# Editing an antibody Fv against a Xanthomonadales protein

The target is a carboxypeptidase regulatory-like domain-containing protein from Xanthomonadales, possibly just one domain of it.

Target sequence: MLHRRRLATLLLCSVLGAGSAHAQSSTLIGTTSDASTHEPLAGVRMTARGANGGTPTTVATDSSGNYRLTDLAPGTYTLQWDKPGYFTFVRADVQVRPNRTLRVNTELLPMAQSD

Starting VH and VL, each numbered sequentially: VH: QVQLVQSGAEVKKPGSSVKVSCKASGGPYGNLAIGWVRQAPGQGLEWVGSVIRVLGTINYARKFQGRVTITADKSSNIAYMELTSLRFEDTAVYYCARELLKIRDFDPDKYYAVMDVWGQGTTVTVSS VL: QSALTQPPSASGSPGQSVTISCTGTYNDVELADTISWYQQHAGKVPKLMIFEVNKRASGVPDRFSGSKSGNTASLTVSGLQAEDEADYYCSSYDPNTGTTVFGGGTKLTVL

Structure prediction before any mutation:
Amino acid sequence: MLHRRRLATLLLCSVLGAGSAHAQSSTLIGTTSDASTHEPLAGVRMTARGANGGTPTTVATDSSGNYRLTDLAPGTYTLQWDKPGYFTFVRADVQVRPNRTLRVNTELLPMAQSD
Amino acid sequence: QVQLVQSGAEVKKPGSSVKVSCKASGGPYGNLAIGWVRQAPGQGLEWVGSVIRVLGTINYARKFQGRVTITADKSSNIAYMELTSLRFEDTAVYYCARELLKIRDFDPDKYYAVMDVWGQGTTVTVSS
Amino acid sequence: QSALTQPPSASGSPGQSVTISCTGTYNDVELADTISWYQQHAGKVPKLMIFEVNKRASGVPDRFSGSKSGNTASLTVSGLQAEDEADYYCSSYDPNTGTTVFGGGTKLTVL
């Protein structure tokens, strides 16, 4: 009896949340590399900030320099890339269309270089 | 390699206007954040203003507000600085420079910029 | 509107060290992370040397160093060489205007 009530409550909450919030969702992917060596950069933090002032979403690049951000609401975004030892890259006015995958590849400039 | 190439020297009369161009080429950071700095003969560097398109900001030094307009053309990677109501003391070399940004605390309102690549300069002479 | 004060000149002999100061006018202005230094040889374009107080730009020799104490930043050129003869400008963000400012410049002469 407790498992049936708990399962029914969880299913109802899941259906209400999923059905109303994400009828149109989108994906943002890309690679990030060093602008001087062109090698992929791991651990780059990409922050997506919607124009409507919602909570920013942050992901990091993997060992191959790839990032993936799913379940984005459609809209206009400002994207920001950060990594220790690199200057910040910002891309404004990024249009995220409903039910689309958008690719944004980026190069970061190192702040200091050896000879 | 990023390069900034500016338009040629200009001779202007007092009361007229000048528009200097700055074309960025050769790299991923060469086209979106441009500062303008002038240097009168025998004088120091004086910041005129900056366009930081990705942050939606254009800032002018207080001294030039009302006489200067700085713009950037997305499609051509060219920034412009226009100075109006020219005076003899506006005679200077006008530089454009690429601005590199470091945003603090993951907040685009908390940043600084440094000018790492400079154009060759454009001499503007204001004379009768 | 310069809010940064530099001595107009400095000098030293080859092999010596010279320090150029850059002092903010506003005591509540933060200089910690935004100070940069530019070198300009006569007739040449400025070159970024130091940023974030003490970080060297690409290709800048170790003998150029930056520091800050209180409201004063310093550029130190050690092992002074003839090619170091140039004008040096500090630069910072000005929170009162939301703008970049340059110091008045220091002419460094190598004796």

Every structure and effect on binding described here comes from computation, not experiment.

## VH P28->G/L101->N

VH P28 grazes target F89, while VH L101, in CDR-H3, forms a backbone-to-backbone hydrogen bond with target T88. Against the starting design, our first baseline, predicted binding is far poorer. The mutant cannot be placed reliably. Glycine may loosen CDR-H1, or asparagine may suit position 101 badly.

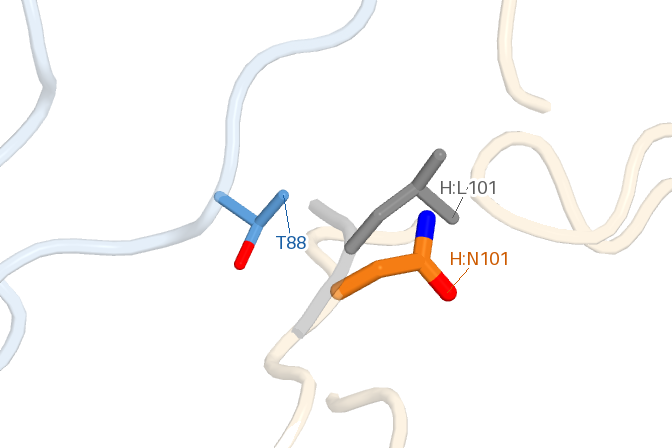
VH L101->N beside target T88, with the old side chain gray, the new one orange and target residues blue. In every panel, a dashed line is a polar contact in that particular model; the description keeps to bonds found in a majority of the models.

## VH G30->A/L101->I

VH G30, in CDR-H1, has no lasting target contact, and VH L101 bonds to target T88. This mutant is predicted to bind much more strongly and becomes the baseline.

Isoleucine keeps the backbone bond, and alanine stays off the target. The gains are nearby: VH P28 settles against target F89, VH Y29 against target T88, and VH K102 hydrogen-bonds to the backbone of target K83. Alanine is less flexible than glycine, and β-branched isoleucine favors an extended backbone, so either may steady its loop.

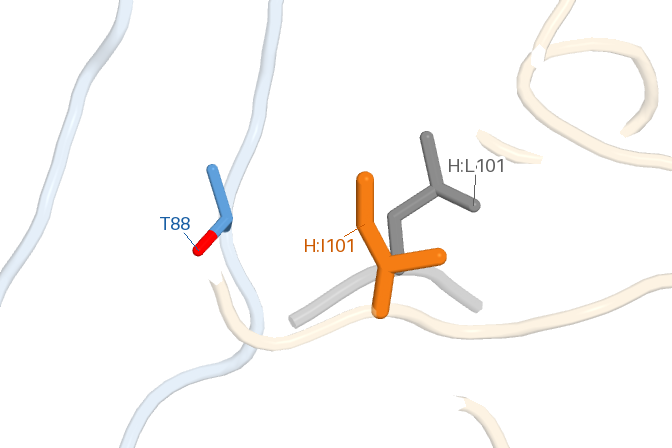
VH L101->I beside target T88.

## VH I101->Q/P108->Y

VH I101 pairs with the backbone of target T88, and VH P108, further along CDR-H3, rests against target R49. The mutant looks like a far worse binder than the baseline in the prediction.

Glutamine keeps the backbone bond and tyrosine hydrogen-bonds to target R49, but the pose shifts. VH Y29 loses its contact with target T88 and its bond to the backbone of target L109, which probably outweighs the new bond.

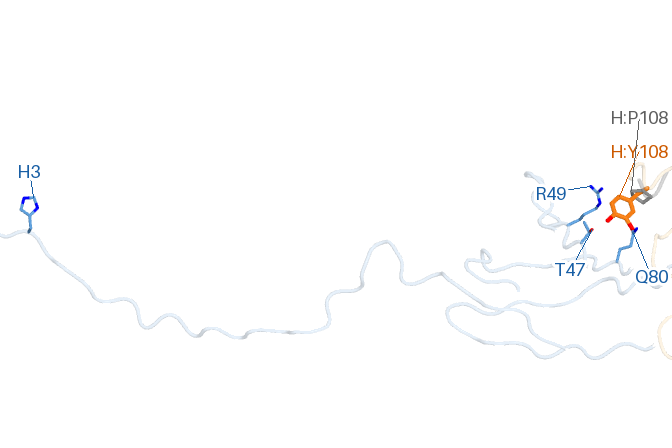
VH P108->Y with target H3, T47, R49 and Q80.

## VH P108->H/VL F51->E

VH P108 lies against target R49, and the framework residue VL F51 against target F87 and M111. Predicted binding favors the baseline by a wide margin. The Fv docks differently, and neither new residue holds the target. Putting a charge against that hydrophobic pair is a plausible cause, though histidine may contribute.

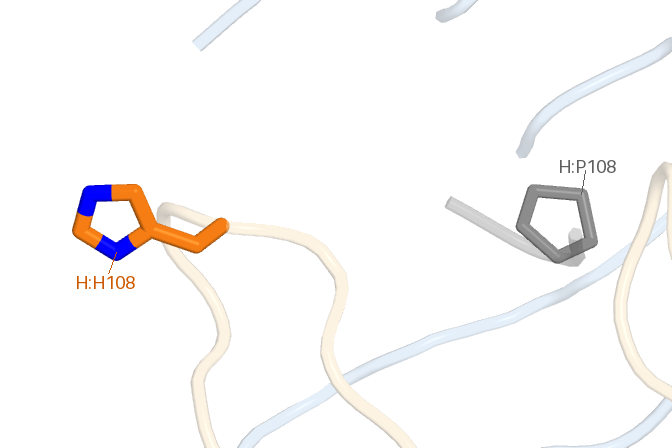
VH P108->H, with the old binder laid onto the new pose and no target residue close enough to draw.

## VH R98->Y/I101->L

VH R98, at the base of CDR-H3, brushes target L109, and VH I101 bonds to target T88. The mutant is expected to bind much more weakly, and no convincing complex emerges. Leucine supported a pose in the starting design, so I suspect that losing arginine disturbs the loop, but the edits are not separated.

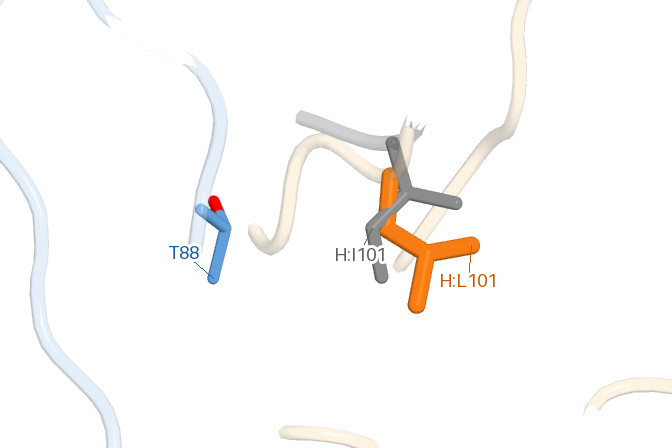
VH I101->L beside target T88.

## VH F106->Q/P108->Q

In CDR-H3, VH F106 leans on target R45 and D82, and VH P108 on target R49. The mutant looks neither better nor worse in predicted binding, so the baseline stays. VH Q106 hydrogen-bonds to target R45 and T47, while VH Q108 lets go. This polar patch seems to accept hydrogen bonds in place of ring contacts.

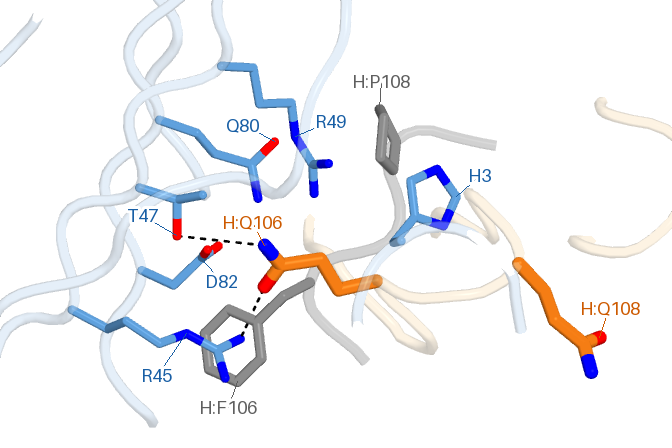
VH F106->Q/P108->Q with target R45, T47, R49 and D82.

## VH Y29->F/I101->N/VL F51->E

VH Y29 lies among target T88, F89, L108 and L109, hydrogen-bonding to the backbone of target F87 and L109. VH I101 pairs with target T88, and VL F51 covers target F87 and M111. The baseline has a large predicted advantage, and the mutant finds no dependable pose. Phenylalanine lacks the hydroxyl that presumably makes tyrosine's bonds, but any of these edits could be responsible.

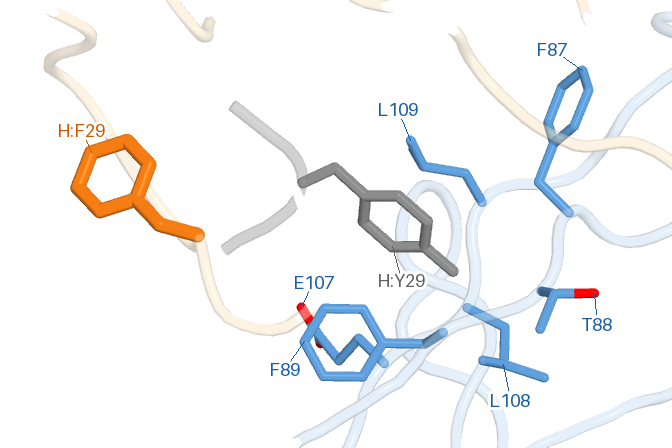
VH Y29->F laid onto the earlier pose, with target F87, T88, F89, L108 and L109.

## VH I101->T/Y112->G/VL F51->S

VH I101 bonds to target T88, VH Y112 skims target M111, and VL F51 meets target F87 and M111. The mutant is modelled as a far weaker binder, with its placement uncertain. Threonine keeps the β-branch, but two aromatic rings vanish near target M111, probably leaving that hydrophobic surface poorly covered.

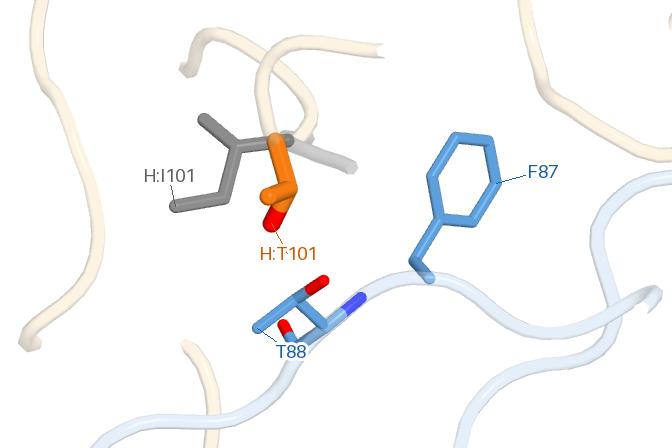
VH I101->T laid onto the earlier pose, with target F87 and T88.

## VH Y29->A/L100->Y

VH Y29 both covers and hydrogen-bonds to the patch around target F89 and L109. VH L100, in CDR-H3, fits against target F87 and L109. Predicted binding looks much worse, with no trustworthy pose. Alanine likely leaves a hole, while tyrosine may crowd the space that leucine fills.

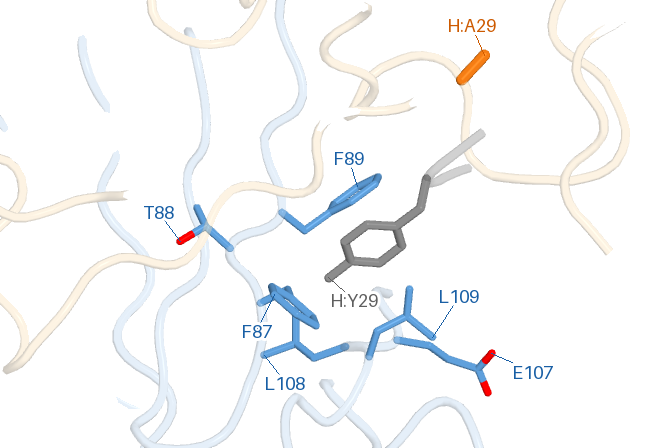
VH Y29->A laid onto the earlier pose, with target F87, T88, F89, L108 and L109.

## VH R104->S/A113->L/VL T34->Y

VH R104 and A113 in CDR-H3, and VL T34 in CDR-L1, have no persistent target contact. The predicted advantage goes to the mutant, which becomes the baseline.

The new residues also stay off the target, but the pose shifts. VH K74 forms a salt bridge with target D93, VH I101 nestles against target T88, and VL K55 reaches target M111. Meanwhile VH Y29, F106 and P108 release target T88, R45 and R49, respectively. The effect is presumably indirect, through loop shape.

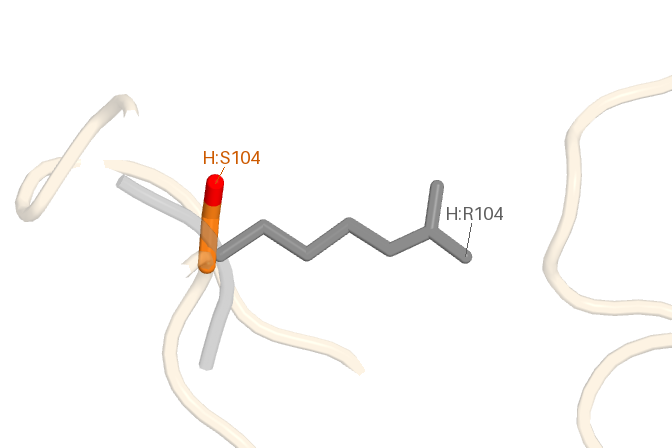
VH R104->S, with no target residue close enough to draw.

## VH L55->Q/P108->D

VH L55, in CDR-H2, lightly touches target L7 and V90, and VH P108 now just reaches target L7 and R45. The mutant is predicted to be much the weaker binder.

Glutamine only grazes target R6, and aspartate target R45. The pose moves, bringing VH Y29 onto target T88 and VH V114 onto target F87. These contacts explain little, though a polar side chain may be a poor partner for target V90.

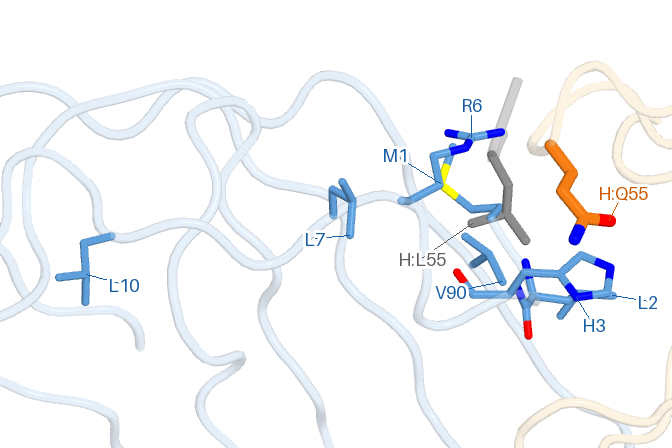
VH L55->Q with target R6, L7, L10 and V90.

## VH P28->Y/VL G98->V

VH P28 sits against target F89, while VL G98, in CDR-L3, has no regular target partner. The mutant looks like a worse binder in the model.

Tyrosine keeps target F89 and adds target T106 and E107, while valine stays clear. The pose shifts, restoring VH Y29 to target T88 but breaking the salt bridge from VH K74 to target D93. The wider contact may cost a better fit elsewhere.

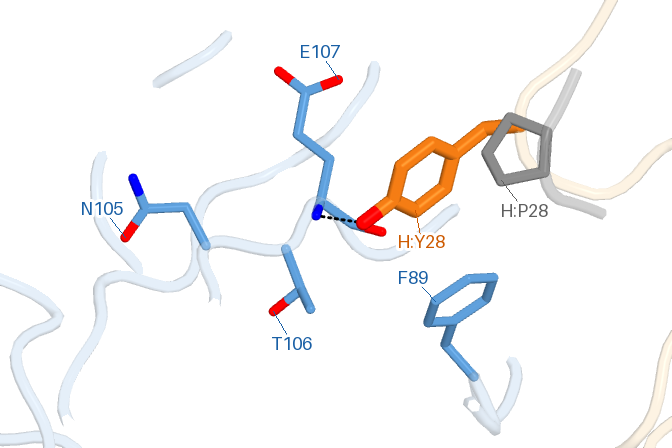
VH P28->Y with target F89, N105, T106 and E107.

## VH Y111->N/VL F51->I/N96->Y

VH Y111, in CDR-H3, has no stable target contact. VL F51 covers target F87 and M111, and VL N96, in CDR-L3, skims target R5. The baseline wins the predicted comparison by a long way.

Isoleucine hardly reaches the hydrophobic pair, and the other new residues hold nothing. In the shifted pose VH V114 gains target F87, but VH D105 approaches the like-charged target D82. VH Y29 loses its bond to target L109, VH K74 its salt bridge, and VH I101 its side-chain contact with target T88. Hydrophobicity alone may not suffice at VL 51.

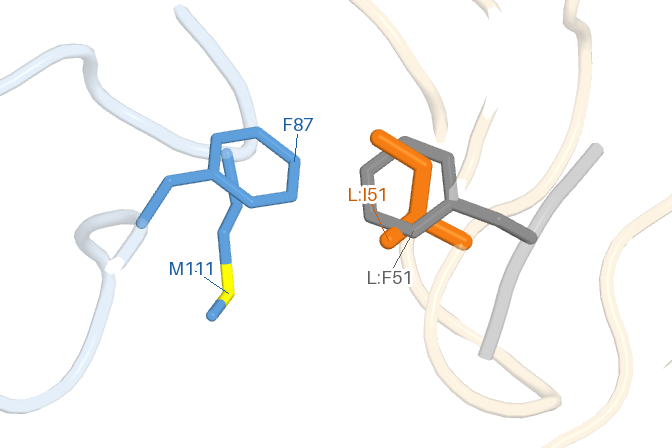
VL F51->I with target F87 and M111.

## VH L55->F/Y111->F

VH L55 makes glancing contact with target L7 and V90, and VH Y111 has no lasting contact. This mutant is computed to bind more strongly and becomes the baseline.

VH F55 sits firmly against target V90, while VH F111 stays off the target. The pose adjusts, so VH Y29 hydrogen-bonds to the backbone of target E107 and VH K102 lies along target Y86. The larger ring plausibly fills a gap beside the valine, though either edit may help.

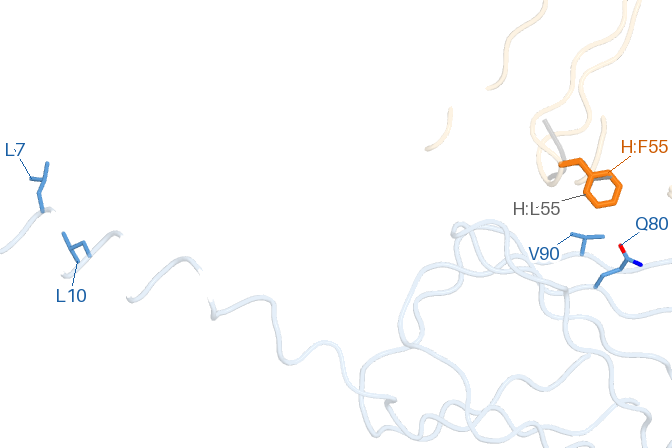
VH L55->F with target L7, L10, Q80 and V90.

## VH I101->L/L113->A/VL Y34->T

These edits restore starting residues. VH I101 holds target T88 through both backbone and side chain, whereas VH L113 and VL Y34 stay off the target. Predicted binding looks far worse than the baseline's.

Leucine keeps only the backbone bond, and alanine and threonine make no lasting contact. VH D109 gains a salt bridge to target R49 and VH F111 meets target T88, but VH K102 leaves target Y86 and F87, and VH I103 leaves target Q80. Together, the replaced residues seem to support CDR-H3's fit.

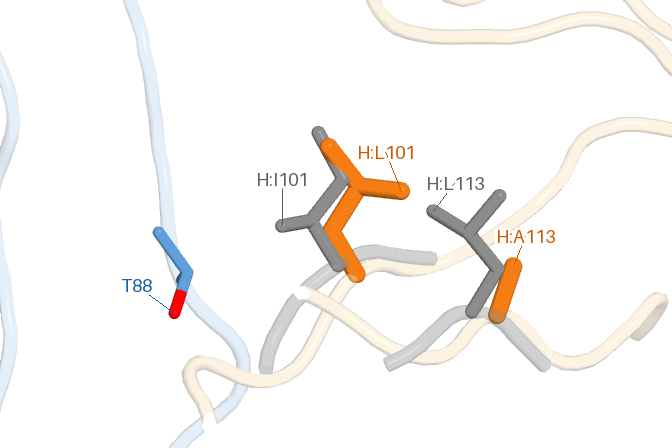
VH I101->L/L113->A near target T88.

## The final design

The best design carries VH G30->A/L55->F/L101->I/R104->S/Y111->F/A113->L and VL T34->Y. It is predicted to bind far better than the start, with a confidently modelled interface.

Final sequences: VH: QVQLVQSGAEVKKPGSSVKVSCKASGGPYANLAIGWVRQAPGQGLEWVGSVIRVFGTINYARKFQGRVTITADKSSNIAYMELTSLRFEDTAVYYCARELIKISDFDPDKFYLVMDVWGQGTTVTVSS VL: QSALTQPPSASGSPGQSVTISCTGTYNDVELADYISWYQQHAGKVPKLMIFEVNKRASGVPDRFSGSKSGNTASLTVSGLQAEDEADYYCSSYDPNTGTTVFGGGTKLTVL

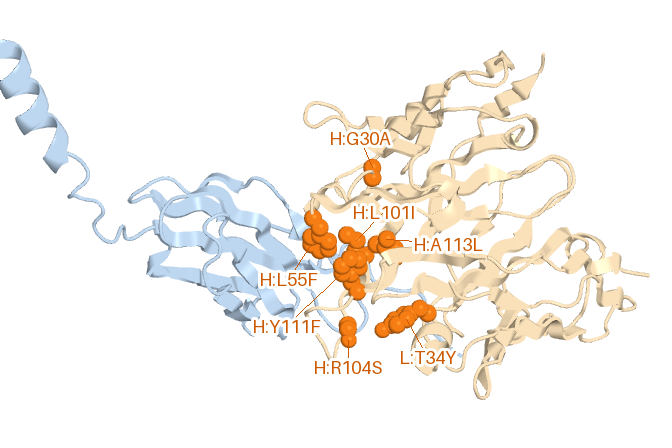
The final complex, with the target pale blue, the binder pale orange and side chains that differ from the start as orange spheres.

## What this target wants

The predictions favor hydrophobic cover over target F87, F89, V90, L109 and M111, anchored by hydrogen bonds to the target backbone. VH Y29 supplies both, assisted by VH P28 and L32 at target F89. VH V54 and F55 cover target V90, VH L100 fits target F87 and L109, and the ring of VL F51 spans target F87 and M111.

Along target T88, they favor isoleucines at VH 101 and 103, with the long VH K102 side chain lying across target Y86, F87 and M111. At the rim, VL R56 bonds to the backbone of target Q113 and forms a salt bridge with target D115. VH 106 and 108 tolerate glutamine together, and residues off the interface appear to matter too.

The predictions argue against removing the tyrosine at VH 29 or the ring at VL 51, and against polar residues at VH 55 or 101. Every edit came with others, so these preferences remain inferences.